# Mutating a minibinder against an HPt domain-containing protein

The starting design is a helical minibinder of 94 residues, modelled against an HPt domain-containing protein from Candidatus Phycosocius bacilliformis. The structures and binding effects described here may be plausible, but all are computed and none is measured.

Target sequence, possibly one domain of the protein: MMRLDITKPDLSTLKSTYLSSLAVDQDRITGLLSELTYGLAEPRTYKELHRIAHAQAGNAATFGFERLGDAARTINQRLNQAHELSAELEAEVIAWLGELQQICRSYR

Starting binder: SISSKEAADMILAALGIILSGSGDADELVDKIADVIEDNPDVSVEDLIEYVEDWRELLIEEGGDNLADVIEAADKLLERLEELKAEREAEEAAN

Here is the predicted structure of the unmutated complex.
């Protein structure tokens, strides 16, 4: 039996932390997209995009954000395959950021 | 000096960081273990129960989708069990 002063685990508490992390992701992806757009992307740029996409592809649907998860999965799959980086990647990141922005506006 | 509730809150924060893909699970687990080791009044047994309850919930609700967070919970449980054993050995020696 857990002591009374320790809060019982509740997925809604973790969802609140998750939503805060999505706001941080929005800012980071915005900067990374700028690097792609202006031809300033480095290996670090793709590694960071991959890291964020991998996390959201795995977990967004669990918290009710299936469209976000689908958009992240597209990015994750492209970067996993060592596919030639292209205008398709930039368009996919724009779509991904759009889903993320919609969520962050809704849960402010 | 921190309470068991404050330690549980640190654990929750670490799970959130790992969920976001931002942190290194090994580093976060080590930091939590160090804080608990430095605070003998924190109940390691209560924290083990807390992390076990989180692990069960994460498996039930997320399964494979939350594998990274579940793995972090497993790593934390391993370290908490080690700390529990160390405290029991120190008590037996005194």
């Amino acid at each position: 039996m857990m002591r009374l002063d320790i809060t019982k685990p509740d997925l809604s508490t973790l969802k609140s932390t998750y939503l805060s992390s999505l706001a941080v992701d929005q800012d980071r992806i915005t900067g990374l997209l700028s690097e792609l757009t202006y031809g300033l992307a480095e290996p670090r740029t793709y590694k960071e995009l991959h890291r964020i996409a991998h996390a959201q592809a795995g977990n967004a649907a669990t918290f009710g954000f299936e469209r976000l998860g689908d958009a992240a999965r597209t990015i994750n799959q492209r970067l996993n395959q060592a596919h030639e980086l292209s205008a398709e990647l930039e368009a996919e990141v724009i779509a991904w950021l759009g889903e993320l922005q919609q969520i962050c506006r809704s849960y402010r | 000096s921190i309470s068991s509730k404050e330690a549980a809150d640190m654990i929750l924060a670490a799970l959130g960081i790992i969920l976001s893909g931002s942190g290194d699970a090994d580093e976060l687990v080590d930091k939590i273990a160090d804080v608990i080791e430095d605070n003998p009044d924190v109940s390691v047994e209560d924290l083990i129960e807390y992390v076990e309850d989180w692990r069960e919930l994460l498996i039930e609700e997320g399964g494979d989708n939350l594998a990274d967070v579940i793995e972090a919970a497993d790593k934390l449980l391993e370290r908490l069990e080690e700390l529990k054993a160390e405290r029991e050995a120190e008590e037996a020696a005194n």

The binder's helix 1 runs from target D5 and I6 past T13 and places binder L19 among target L14, Y18, N59 and F63. Helix 3 lies along the target's N-terminal loop and the beginning of the following helix, while helix 4 reaches target N59 and T62. Each mutant is made from, and compared with, the best design so far, called the parent.

## L19->F

Binder L19 nestles against target L14, Y18, N59 and F63, and its backbone hydrogen-bonds to N59. How does phenylalanine fare here?

Prediction: The mutation is predicted to be neutral, and the parent stays. The ring keeps most contacts and the backbone bond but trades target L14 for T62, while binder W54 gains target L11. The gains may simply offset the loss.

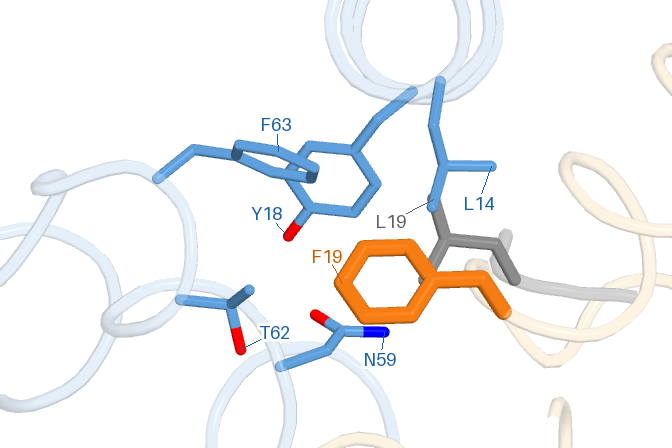
L19->F beside target L14, Y18, N59, T62 and F63, with the old side chain gray, the new one orange and target residues blue. Each close-up shows one of several predicted models, with close polar atoms joined by dashes; the text goes by what most predictions agree on, which may be fewer bonds.

## K5->D

Binder K5, in helix 1, rests against target D5. What follows from reversing its charge?

Prediction: Predicted affinity is lower. The new aspartate still touches target D5 and even hydrogen-bonds to its backbone, but replacing a positive charge with a negative one beside an acid probably costs more than that bond returns.

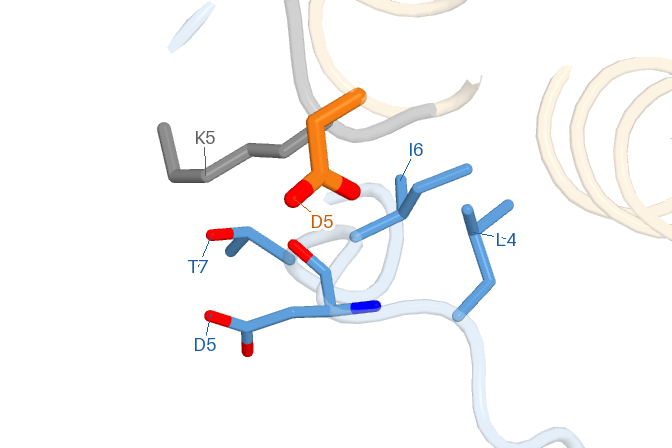
K5->D beside target L4, D5, I6 and T7.

## L66->A

Binder L66, in helix 4, lies against target N59 and T62. What happens when it shrinks to alanine?

Prediction: The mutant underperforms badly in silico and cannot be placed reliably on the target. Alanine is presumably too short to cover the surface that leucine buries.

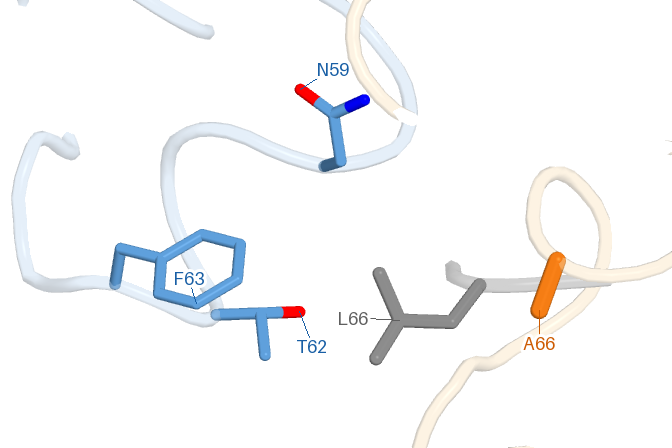
L66->A beside target N59, T62 and F63.

## W54->K

Binder W54, in helix 3, contacts target P9, D10 and L14. How does lysine compare?

Prediction: It is predicted to be strongly deleterious, and no trustworthy binding arrangement emerges. Lysine could in principle pair with target D10, but its thin, charged chain is probably a poor substitute for a broad ring against proline and leucine.

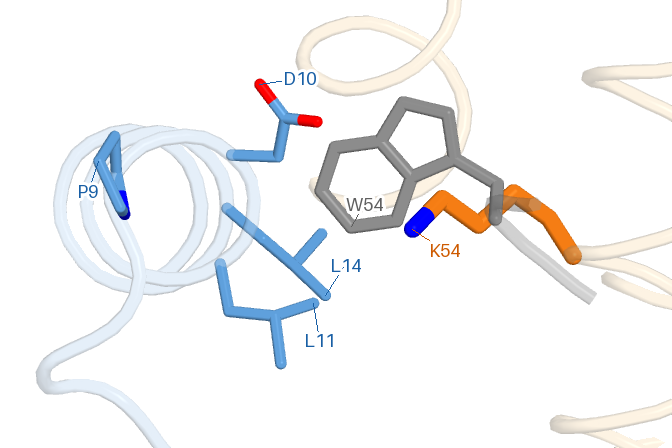
W54->K beside target P9, D10, L11 and L14.

## Y50->K

One turn earlier, binder Y50 meets target M2, I6 and P9. What does lysine do here?

Prediction: Predicted affinity is far lower, with the binder's placement left uncertain. These target side chains are all nonpolar, so exchanging an aromatic ring for a charge likely disrupts a hydrophobic cluster.

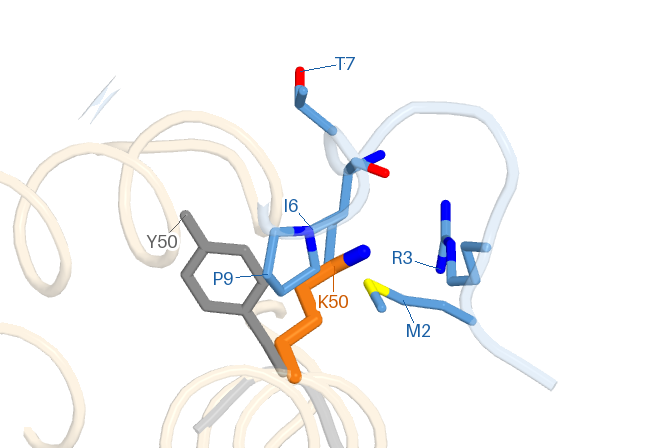
Y50->K, with the mutant laid onto the parent's pose, beside target M2, R3, I6, T7 and P9.

## G21->N

Binder G21, in the loop after helix 1, hydrogen-bonds through its backbone to target R51. What is the effect of giving it a side chain?

Prediction: Asparagine is predicted to impair binding. It keeps the bond and leans against target R51, and binder L12 gains target L14, so the contacts do not explain the decline. The loop may prefer glycine's backbone freedom.

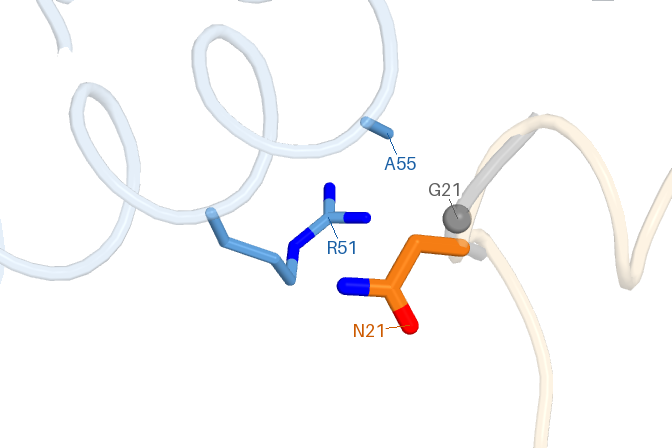
G21->N beside target R51 and A55.

## K5->F

The parent still has K5 against target D5. How does an aromatic ring do in its place?

Prediction: This mutant underperforms in silico. Phenylalanine touches target D5 and I6, but binder L12 loses target T13. Both replacements at position 5 remove a positive charge near target D5, which suggests that the charge helps even without a salt bridge.

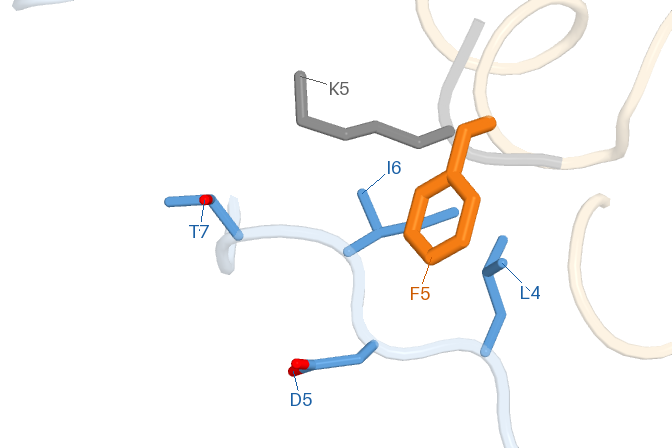
K5->F beside target L4, D5, I6 and T7.

## L19->E

Binder L19 sits among target L14, Y18, N59 and F63. What happens with glutamate?

Prediction: The mutation is predicted to impair binding severely, and the complex has no dependable geometry. Burying a carboxylate in this largely hydrophobic pocket would strip away its water without supplying a countercharge, a likely cause.

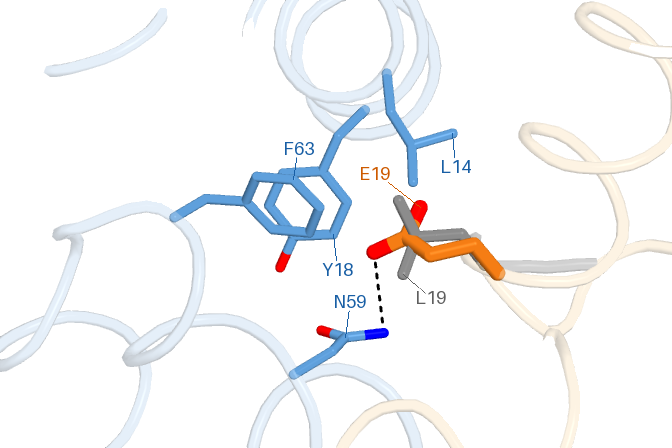
L19->E beside target L14, Y18, N59 and F63.

## L19->Y

How does tyrosine compare with binder L19 in the same pocket of target L14, Y18, N59 and F63?

Prediction: Predicted affinity is much lower, and no convincing bound structure is found. Phenylalanine is tolerated in this same parent, so the added hydroxyl appears responsible, perhaps because it lacks room or a hydrogen-bond partner.

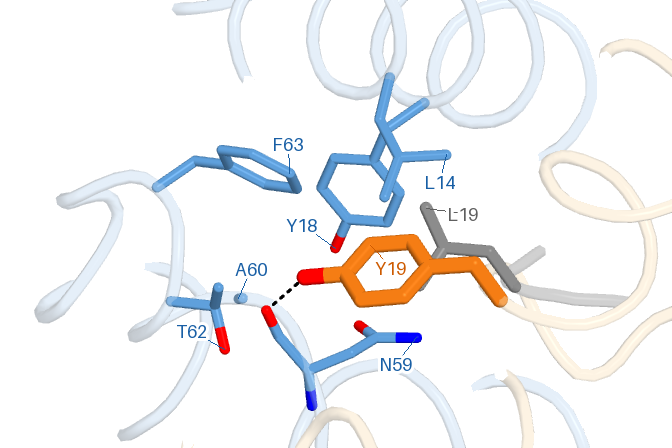
L19->Y beside target L14, Y18, N59, A60, T62 and F63.

## E61->L

Binder E61, in helix 3, lies against target L11. What does swapping it for leucine do?

Prediction: The mutant outperforms the parent by a wide margin in silico and becomes the new parent. L61 keeps target L11 and adds T62, plausibly because a nonpolar side chain suits this surface better than a charge. Helix 1 may contribute too: binder L12 gains target T17, and the backbones of binder G16 and I17 hydrogen-bond to target S21. Meanwhile, binder Y50 loses target P9, and binder L57 loses target L11.

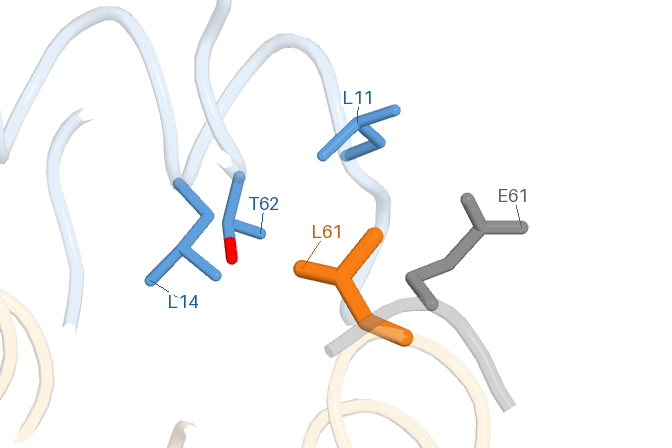
E61->L beside target L11, L14 and T62.

## L19->F with L61

In the new parent, binder L19 still contacts target L14, Y18, N59 and F63. How does phenylalanine fare in this setting?

Prediction: Here it is predicted to be strongly deleterious. The ring again trades target L14 for T62, but helix 1 also loses its new contact with target T17 and its backbone bonds to target S21. Binder E49 gains bonds to the backbone of target M1 and M2, apparently without compensating. The larger ring may prevent a close seating of helix 1 that the starting design lacks anyway, which would explain the differing outcomes.

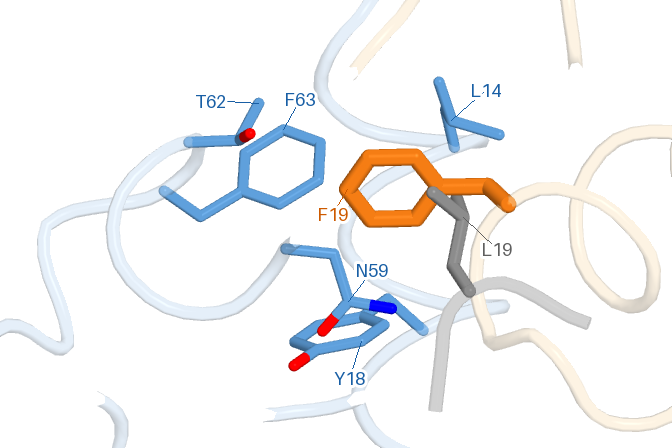
L19->F in the L61 parent, beside target L14, Y18, N59, T62 and F63.

## S22->Y

Binder S22, a loop residue, hydrogen-bonds to target D25 and the backbone of target S21, while its own backbone bonds to target R51. What does tyrosine change?

Prediction: Predicted affinity is far lower. Tyrosine keeps a bond to target D25 and lies against D25, R28 and R51, but serine's other bonds disappear. Although binder S20 and E49 gain bonds, helix 1 loses target T17 and its backbone bonds to target S21. The bulk probably displaces this end of the helix.

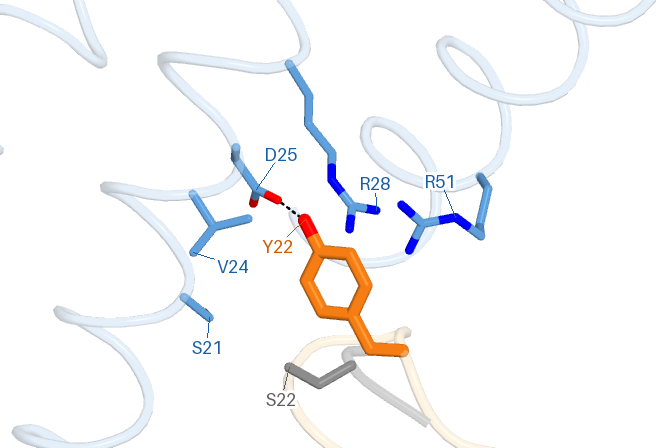
S22->Y, with the parent laid onto the mutant's pose, beside target S21, V24, D25, R28 and R51.

## W54->I

In this parent, binder W54 spans target P9, T13 and L14. How does a smaller hydrophobic residue compare?

Prediction: Isoleucine underperforms in silico. It reaches only target P9, binder L19 loses target L14, and the backbone bonds to target S21 vanish. Gains elsewhere, including a bond from binder S22 to target R28, seem insufficient. Taken with the lysine mutant, this suggests that the site needs breadth as well as hydrophobicity.

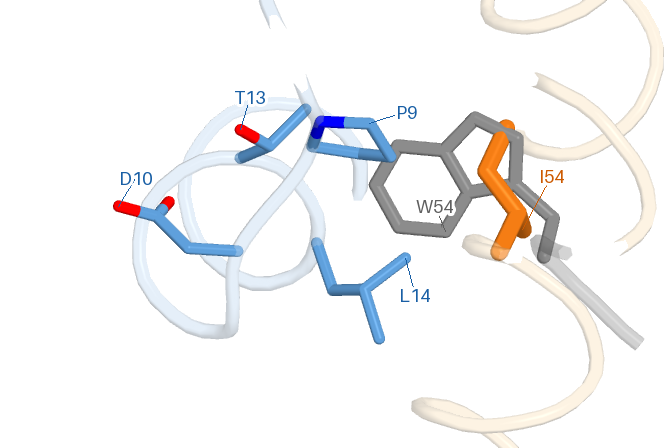
W54->I beside target P9, D10, T13 and L14.

## I17->A

Binder I17, in helix 1, engages the target only through a backbone hydrogen bond to S21. What comes of trimming it to alanine?

Prediction: The mutation is predicted to be beneficial and is carried forward with E61->L. A17 keeps the backbone bond, binder S20 gains a bond to target D25, and binder Y50 regains target P9, while binder S22 gives up its earlier hydrogen bonds. The benefit looks indirect: a smaller side chain may let the helix end and loop settle more comfortably.

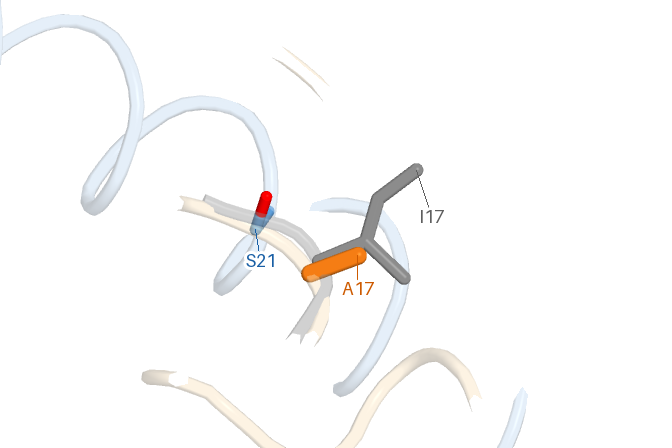
I17->A beside target S21.

## W54->I with A17 and L61

Binder W54 still covers target P9, T13 and L14. What does isoleucine do in the updated parent?

Prediction: It is predicted to impair binding greatly. Again it touches only target P9, while binder L19 loses target L14 and N59, and binder S20 loses target Y18. Binder D53 gains a salt bridge to target K8 and binder L57 reaches target L11 and L14, but neither seems to replace the ring. Tryptophan may also help seat helix 1.

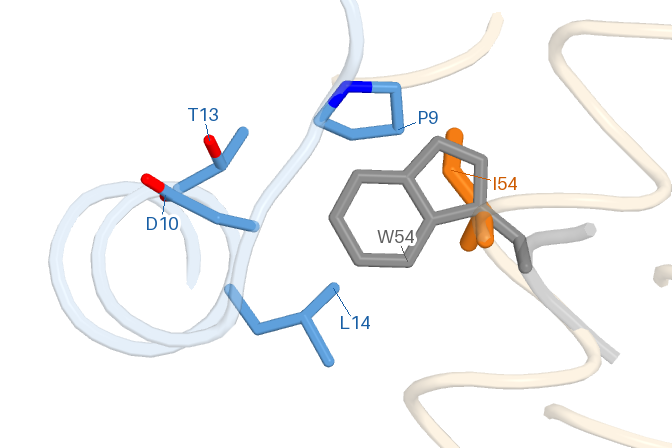
W54->I in the A17 and L61 parent, beside target P9, D10, T13 and L14.

## D46->I

Binder D46, in helix 3, forms a salt bridge with target R3 and touches target L4. What happens when isoleucine replaces it?

Prediction: Predicted affinity is about the same, so the parent is kept. Isoleucine only grazes target R3 and I6, but binder E49 now contacts R3 and binder D53 forms a salt bridge with it. These acids may compensate.

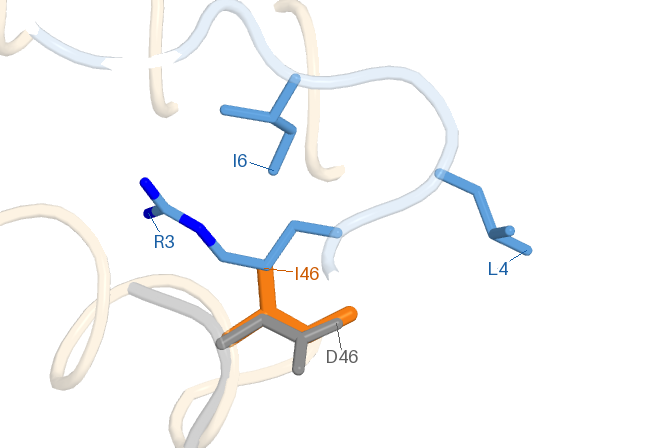
D46->I beside target R3, L4 and I6.

## A13->S

Binder A13, in helix 1, makes glancing contact with target T17 and S21. What does adding a hydroxyl do?

Prediction: Serine is predicted to be neutral and is not retained. Its contact with the same residues is just as faint, probably too marginal to matter.

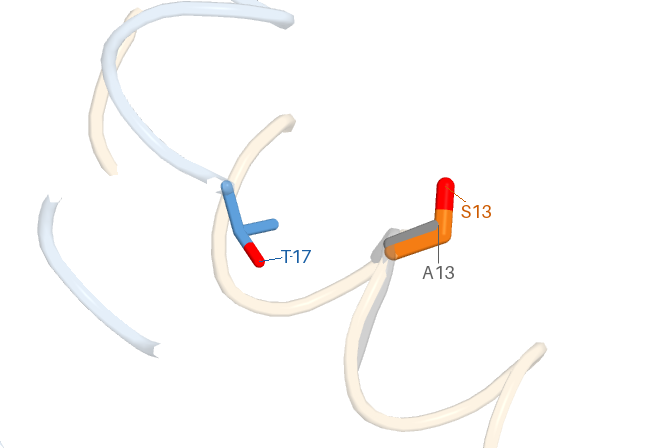
A13->S beside target T17.

## The final design and the target's preferences

The best design carries E61->L and I17->A. It far outperforms the start in silico, and its interface is predicted with confidence.

Final binder: SISSKEAADMILAALGAILSGSGDADELVDKIADVIEDNPDVSVEDLIEYVEDWRELLIELGGDNLADVIEAADKLLERLEELKAEREAEEAAN

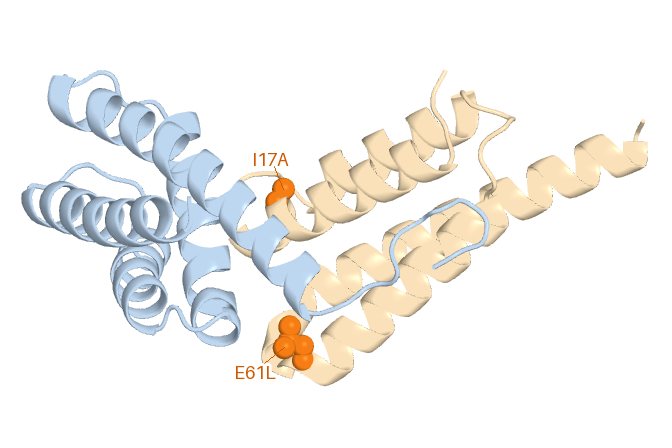
The final complex, with the target pale blue, the binder pale orange and the side chains changed by I17->A and E61->L as orange spheres.

The predictions favor an interface carried by hydrophobic side chains of suitable size. Binder L19 fills the pocket of target L14, Y18, N59 and F63. The binder's aromatic Y50 and W54 cover the surface around target P9, its L61 meets target L11, T62 and F63, and its L66 covers target N59 and T62.

Around this core, they favor small binder residues at positions 17, 21 and 22, where the backbone hydrogen-bonds to target S21, R51 and D25, respectively. Lysine is preferred at binder position 5 in the starting design, whereas positions 13 and 46 tolerate the mutations tried.

The binder changes to avoid, on these predictions, are charges in the hydrophobic core, smaller side chains at 54 or 66, and added bulk at 19, 21 or 22, including a ring at 19 that looks harmless in an earlier parent.